User: What surface of the target does this minibinder cover? The target is a MurR/RpiR family transcriptional regulator from Mesorhizobium.

Target sequence: MKSLGLKDKPKSLHEIKTAIAKREVRLSPALEKVARQALERPEIVAFESAAEIANRCSVSTTALTRLARCFGFSTFREMKKVFQDNLRSGSARFATQAPKIVRSVQPG

Starting binder: SNKIRRFFRKLDEKIKELAKAKNPKEVEEEIFVVFLDGVFEMGLKEFKPIFEKYFLKFLKKAAKKYGVPFRRLKKIYEEMKDFLEQLMENQ

Modelled complex:
């Protein structure tokens, strides 16, 4: 069963952000908090296990599955792949000589 | 292990491609993706000691093997190192 307003599951973090902003998915307050945390620090979703992510967000792994299904994914692993692909596509940014990225006060 | 051997095999193949590349920057980006895939497959805990102990030595050998200036690979290595350090700080 697919979420209202999403015919195809998102293929990018941009599409996930857009679906939330345009109210194409309905998220409980708890799931909205998890989604916000995931989008603020996508590397956590890309690299950590579902158990580690659930613990960090103070939710169950079942809640992560529910979040993924709100976007039309069958599993959280499918959603996680979108976050991993985001890092893969951003590799050119890591070629700069700039110092380390400052902490989470700013995105990225 | 099987994951470690596969990772270094893919890395070796990409450095070979870099030596012949018409667009070296594109292949350098692909090398960074191989690195990311290694971290995704092994996890940070398993990957970090492998990176610290073997990665630079591997790159030196591959550079000599395929005639790639080591300075070029070292630049990519420093980016990978910085990425891992940032990732560990944000954990």
């Amino acid at each position: 069963m697919k979420s209202l307003g999403l015919k195809d599951k998102p293929k990018s973090l941009h599409e996930i952000k857009t679906a939330i902003a345009k109210r194409e998915v309905r998220l409980s307050p708890a799931l909205e908090k998890v989604a916000r945390q995931a989008l603020e620090r996508p590397e956590i979703v890309a690299f950590e296990s579902a158990a580690e992510i659930a613990n960090r967000c103070s939710v169950s792994t079942t809640a992560l599955t529910r979040l993924a299904r709100c976007f039309g994914f069958s599993t959280f692993r499918e959603m996680k792949k979108v976050f991993q692909d985001n890092l893969r596509s951003g590799s050119a940014r890591f070629a700069t000589q700039a110092p380390k990225i400052v902490r989470s006060v700013q995105p990225g | 292990s099987n994951k470690i051997r596969r990772f270094f095999r893919k890395l070796d193949e990409k450095i070979k491609e870099l030596a012949k590349a018409k667009n070296p920057k594109e292949v350098e980006e692909e090398i960074f993706v191989v690195f990311l895939d290694g971290v995704f497959e092994m996890g940070l805990k398993e990957f970090k000691p492998i990176f610290e102990k073997y990665f630079l030595k591997f790159l030196k050998k591959a550079a000599k093997k395929y005639g790639v200036p080591f300075r070029r690979l070292k630049k990519i290595y420093e980016e990978m190192k910085d990425f891992l350090e940032q990732l560990m700080e944000n954990q």

Reply: It covers a mostly helical patch where the target's nonpolar A46, F47 and L87 lie among charged R41, E43 and R88. The 91-residue binder meets it with helices 2 and 4. All structures and outcomes here come from computation, not experiment. Each candidate carries binder mutations made on the baseline, the best design so far, and is compared with it.

User: Does F40Y with E79Y leave predicted binding unchanged?

Reply: No, predicted binding goes down. Binder F40, on helix 2, nestles among the target's A46, F47, Q84, L87 and R88, while binder E79, on helix 4, has no stable partner. Tyrosine's hydroxyl may suit that largely nonpolar site poorly, but the candidate cannot be placed reliably.

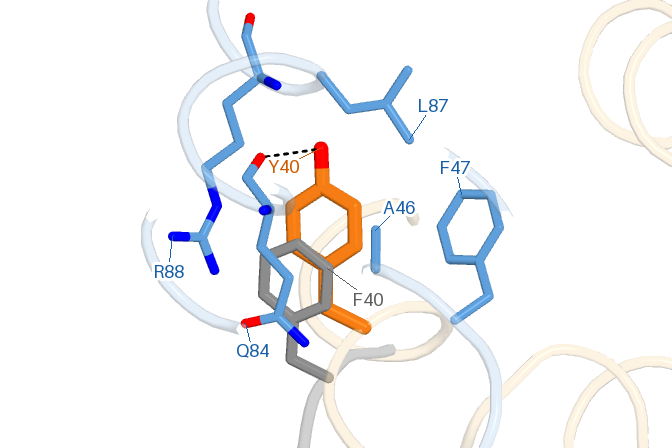
F40Y, old side chain gray and new orange, with target A46, F47, Q84, L87 and R88 in blue. Here and below, any dashes link polar atoms that lie close in one sampled model; some don't hold up in repeat predictions, and the text doesn't count them.

User: Is F40E with N90S expected to be stronger, weaker or no different?

Reply: Weaker, by prediction, with no dependable docking. Glutamate brings charge where a ring was packed, and binder N90, on helix 4, had a backbone hydrogen bond to target R41. Burying charge seems the likelier cost.

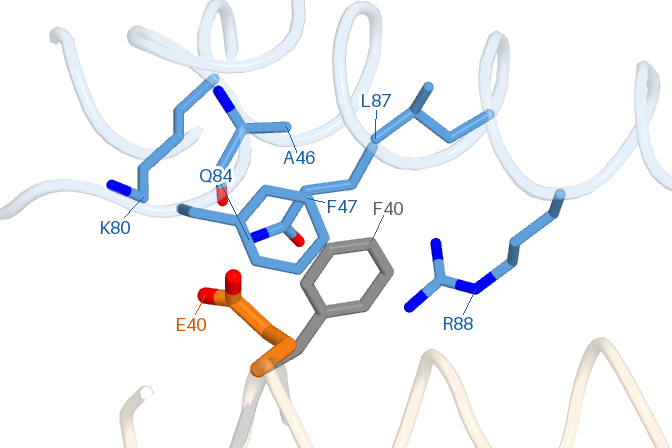
F40E overlaid on the baseline pose, near target F47, K80 and L87.

User: Does F40W with E89L push modelled affinity up or down?

Reply: Down, in the model, and the binding geometry becomes uncertain. Binder E89, on helix 4, had no lasting contact, so suspicion falls on tryptophan, which may be too large for phenylalanine's place.

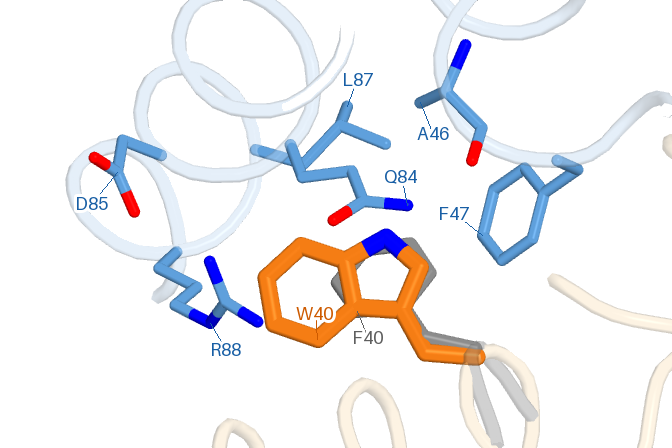
F40W overlaid on the baseline pose, near target F47, Q84 and R88.

User: Should Q86E with L87A be expected to bind worse than the baseline?

Reply: Yes, it is predicted to bind worse. On helix 4, binder Q86 rests against target K100 and I101, and binder L87 against target E43 and F47. Alanine offers much less packing surface, though no trustworthy complex emerges to show which mutation matters.

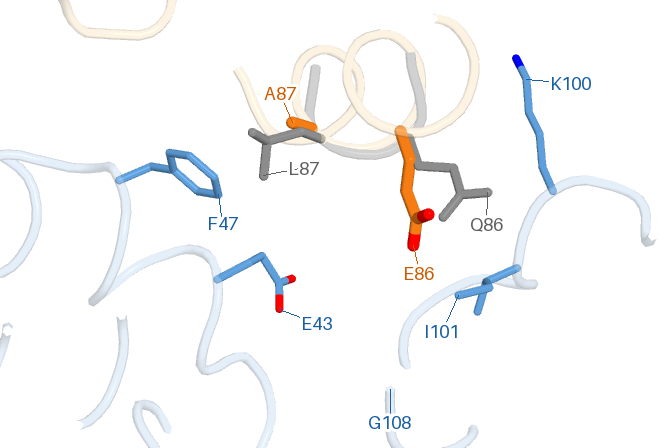
Q86E and L87A overlaid on the baseline pose, near target E43, F47, K100 and I101.

User: Does E29Q with F40L gain or lose computed affinity?

Reply: It loses computed affinity, and its placement is unresolved. Binder E29, on helix 2, had no consistent contact. Leucine keeps position 40 nonpolar, which suggests that the site also needs a ring's size or flatness.

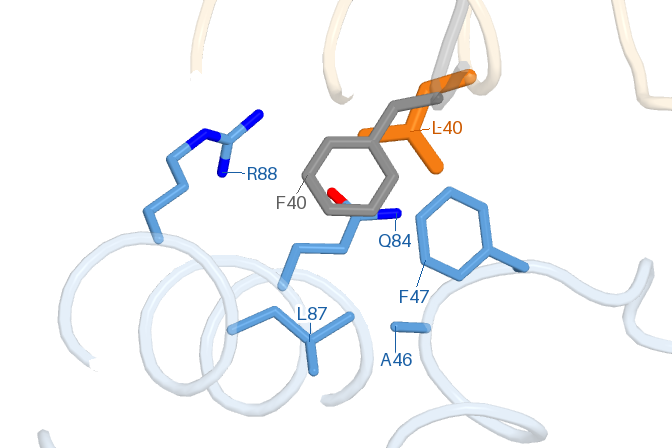
F40L beside target A46, F47 and L87.

User: Is predicted binding the same after L36F and D37V?

Reply: No, it is predicted to fall. On helix 2, binder L36 leans on target L87, and binder D37 forms a salt bridge with target R88. Valine cannot keep that bridge and phenylalanine may crowd its neighbours, although the new contacts are uncertain.

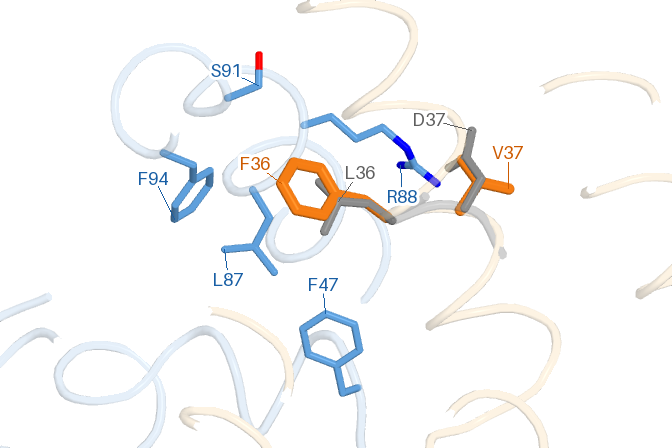
L36F and D37V overlaid on the baseline pose, near target L87 and R88.

User: Sort F40L with E79M by prediction: stronger, weaker or no change.

Reply: A weaker predicted binder, without a settled orientation. Leucine fares poorly again alongside a different mutation at a noncontacting position, which points toward loss of the binder's F40 ring.

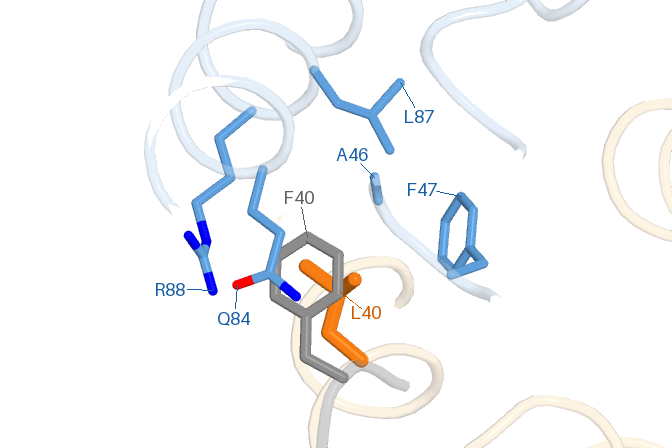
F40L beside target F47, Q84 and R88.

User: Which way do F40N and K75E move expected affinity?

Reply: Expected affinity moves down, and no clear binding mode appears. Binder K75, on helix 4, had no regular partner. Small, polar asparagine probably cannot replace phenylalanine against target F47 and L87.

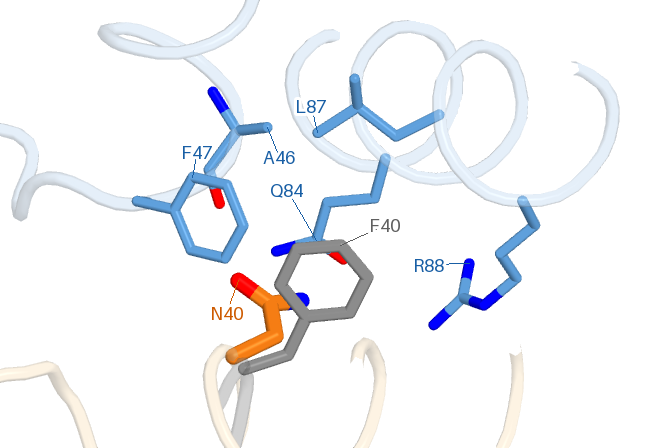
F40N overlaid on the baseline pose, near target A46, F47 and L87.

User: Is F40W with N90H predicted to bind worse?

Reply: Yes, worse than the baseline in the model. Tryptophan may again overfill the site. The docking is too uncertain to tell whether binder H90 keeps the backbone hydrogen bond to target R41.

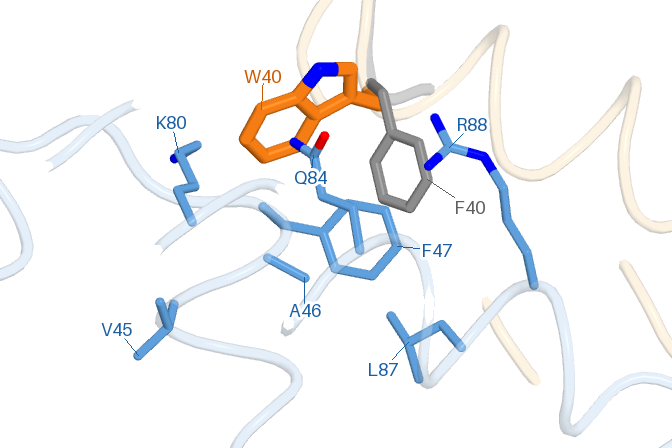
F40W overlaid on the baseline pose, near target V45, F47 and L87.

User: Do F32Y and D37L bring a predicted gain or loss?

Reply: A predicted loss of affinity, with no reliable placement. Binder F32, on helix 2, had no persistent contact. Leucine at 37, like valine, cannot pair with the charge of target R88, a plausible shared cause.

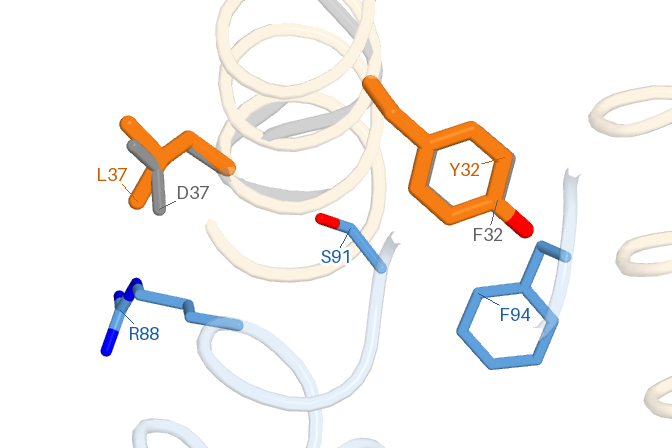
F32Y and D37L overlaid on the baseline pose, near target R88, S91 and F94.

User: Do E29H and L87V leave modelled binding unchanged?

Reply: No, modelled binding goes up, and this becomes the baseline. Unlike the glutamate, binder H29 hydrogen bonds to the backbone of target R88, while the smaller V87 still meets target E43 and F47. The binder shifts: its L44, on helix 3, reaches target F47, its Q91 hydrogen bonds to target E48, and its Q86 leaves target I101. Either mutation could be responsible.

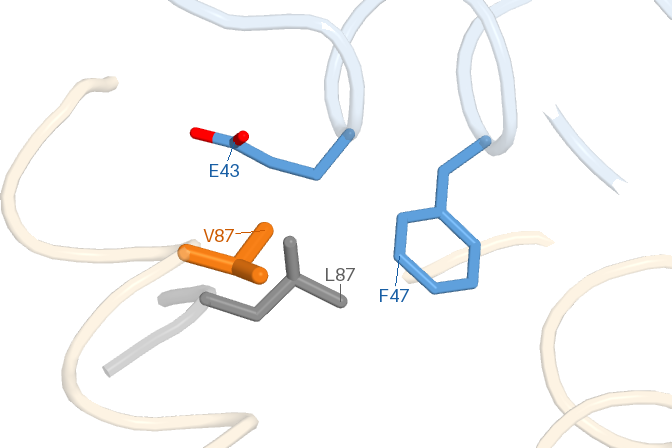
L87V beside target E43 and F47.

User: Where do predictions put H29W with V87M: stronger, weaker or unchanged?

Reply: Far weaker, as predicted by the model, with no credible docking. Both side chains grow, which could disrupt binder H29's hydrogen bond to target R88 and binder V87's fit against target E43 and F47.

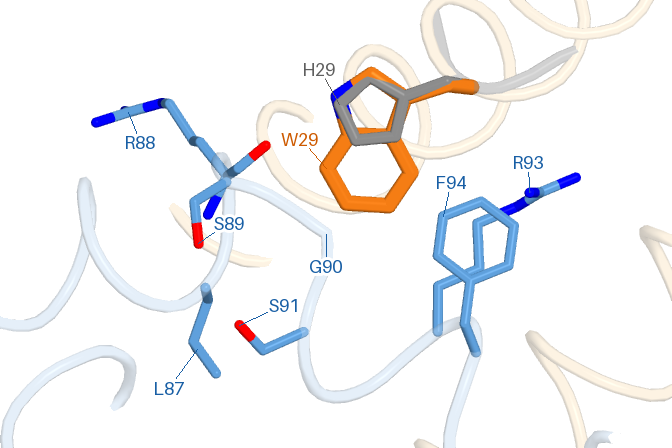
H29W overlaid on the baseline pose, near target R88, S89 and R93.

User: Does F40W with E79M send computed affinity up or down?

Reply: Computed affinity drops sharply, and the complex is poorly defined. In this baseline, binder E79 has a salt bridge with target R93. Methionine removes that charge, possibly compounding the crowding from tryptophan.

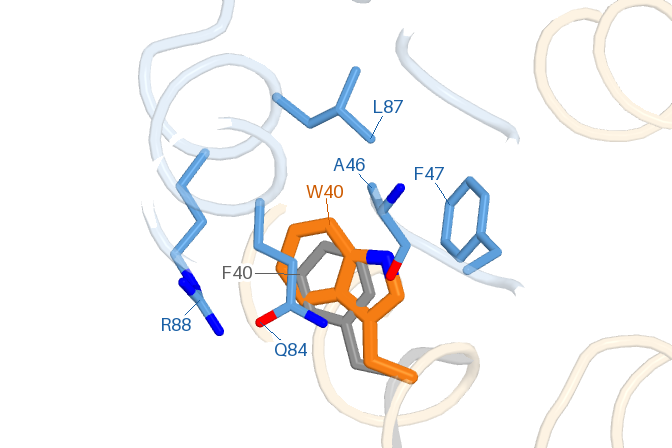
F40W overlaid on the baseline pose, near target F47, L87 and R88.

User: Should we expect F55T with R72Y to bind worse?

Reply: No, it is predicted to bind better, and both mutations carry forward. Neither binder position 55, on helix 3, nor 72, on helix 4, steadily touches the target before or after. The binder repositions and its Q91 loses the hydrogen bond to target E48. The contacts do not explain the gain.

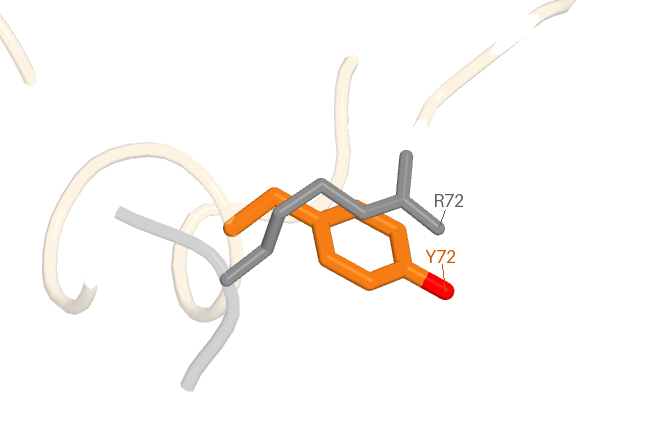
R72Y, with no target residue close enough to draw.

User: Does E28L with K75F gain or lose predicted affinity?

Reply: It loses predicted affinity. On helix 2, binder E28 grazed target R93, whereas L28 brushes target A95, A98 and I101. Binder F75 finds new packing on target Q97, A98 and P99, and as the pose shifts, binder H29 gains target S91 and A92. However, target R93 loses its packing with binder F32 and its salt bridge with binder E79, which may outweigh those additions.

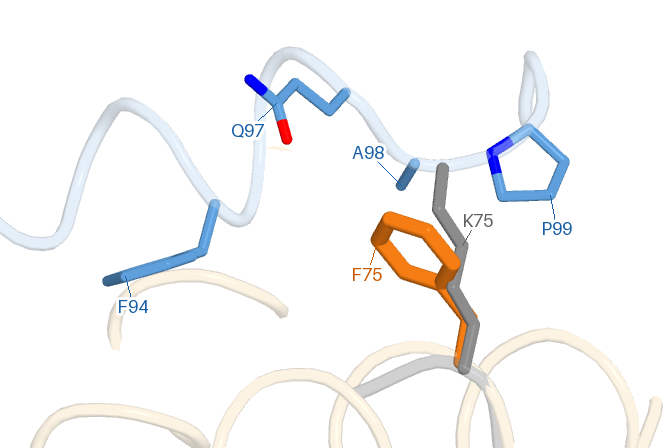
K75F, with the old binder overlaid on the new pose, near target Q97, A98 and P99.

User: Is expected binding unchanged by V39A with K57P?

Reply: No, expected binding rises, making this the baseline. Binder A39, on helix 2, touches target F47 as valine did, while position 57, on helix 3, has no stable contact either way. The binder resettles, its F32 gaining target A92 and its L36 gaining target R88, as its L36 and V87 leave target F47. Alanine may make room for this, but proline could also contribute.

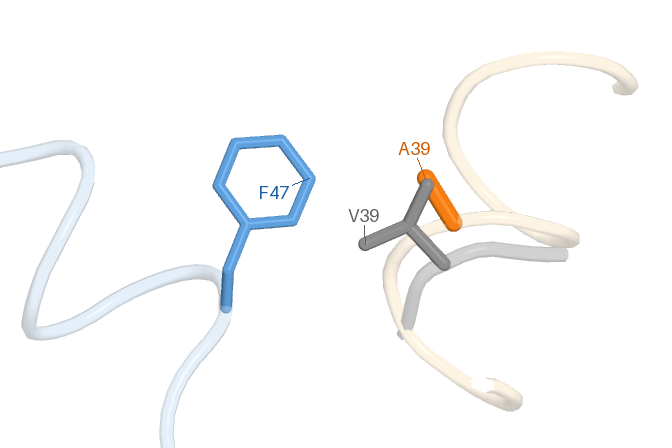
V39A beside target F47.

User: Classify A39M with N90R: predicted stronger, weaker or the same?

Reply: Predicted weaker. Binder M39 still meets target F47. Binder N90 only skimmed target R41, whereas R90 makes a backbone hydrogen bond to it and a salt bridge with target E43, but also brings like charge near R41. Binder F32, E79 and F83 lose packing on target A92, R93 and L87, respectively. Repulsion or methionine's bulk may be responsible.

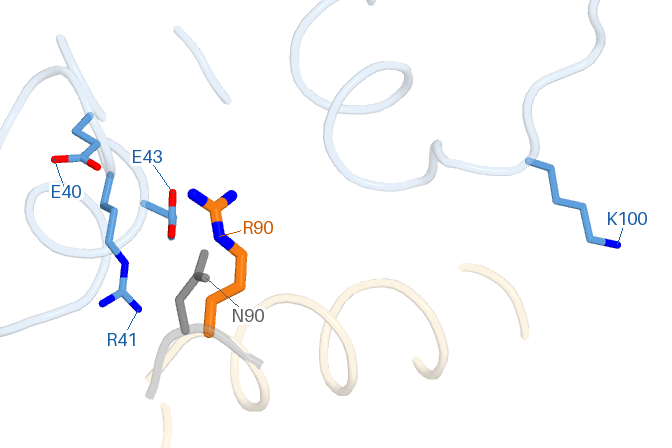
N90R beside target E40, R41 and E43.

User: Do L36R and F40R raise or lower modelled affinity?

Reply: They lower modelled affinity greatly, leaving no convincing complex. Both original binder residues lie against target L87 and R88. Arginines would probably bury charge and repel target R88.

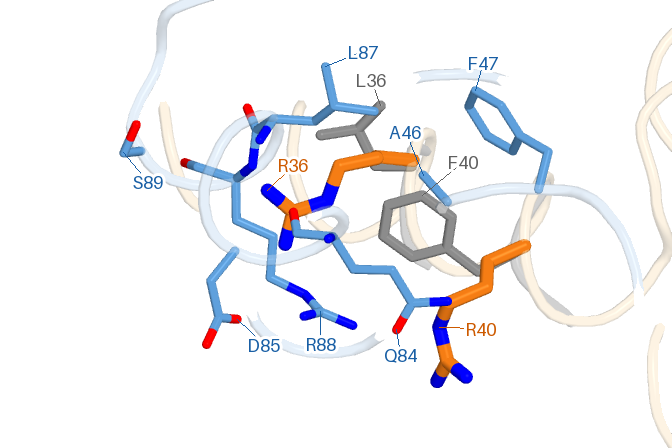
F40R and L36R overlaid on the baseline pose, near target F47, L87 and R88.

User: Is H29E with L44Y expected to bind worse than the baseline?

Reply: No, predicted binding is about the same, so the baseline stays. Binder E29 gives up the hydrogen bond to target R88 and only grazes target R93. Binder Y44 keeps the packing on target F47 and adds a hydrogen bond between their backbones. Binder L36 trades target R88 for F47, and binder L84 and M88 reach target F47 and I44, respectively. Gains and losses may cancel.

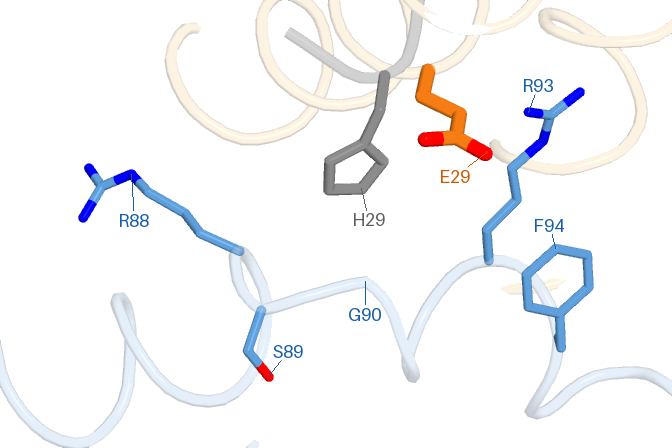
H29E beside target R88, S89 and R93.

User: Which design is best overall?

Reply: The one carrying E29H, V39A, F55T, K57P, R72Y and L87V. It is predicted to bind far better than the start, with a confidently modelled interface.

Its sequence: SNKIRRFFRKLDEKIKELAKAKNPKEVEHEIFVVFLDGAFEMGLKEFKPIFEKYTLPFLKKAAKKYGVPFRYLKKIYEEMKDFLEQVMENQ

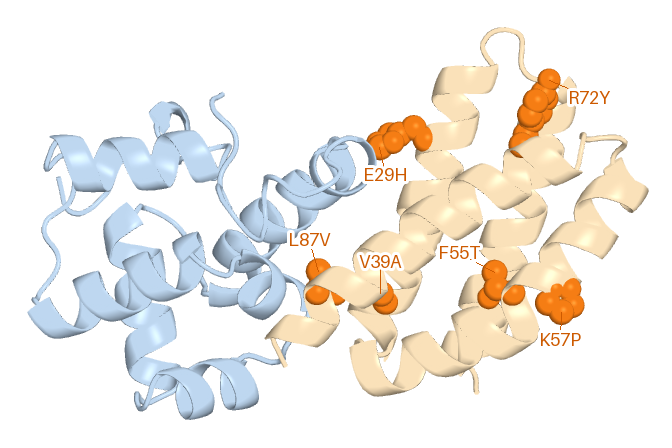
The whole final complex, target pale blue and binder pale orange, with side chains changed from the start as orange spheres.

User: What does this target want from a binder?

Reply: The predictions favor nonpolar cover over target F47 and L87, centred on phenylalanine at binder position 40 and supported by binder L36, A39, L44 and F83. Around it, they favor partners for the target's arginines. Target R88 takes a salt bridge from binder D37, packing from binder V33 and a hydrogen bond to its backbone from binder H29, though that bond may be replaceable. Target R93 takes the ring of binder F32 and the charge of binder E79.

Compact side chains appear to suit binder positions 39 and 87, with alanine and valine in the best design, although the candidate with alanine at 87 fares worse. Since mutations come in pairs, these individual preferences are inferences. The predictions argue against replacing binder F40, even with another aromatic residue, removing the acids at 37 and 79, putting methionine at 39 or 87, or bringing positive charge near target R41 and R88.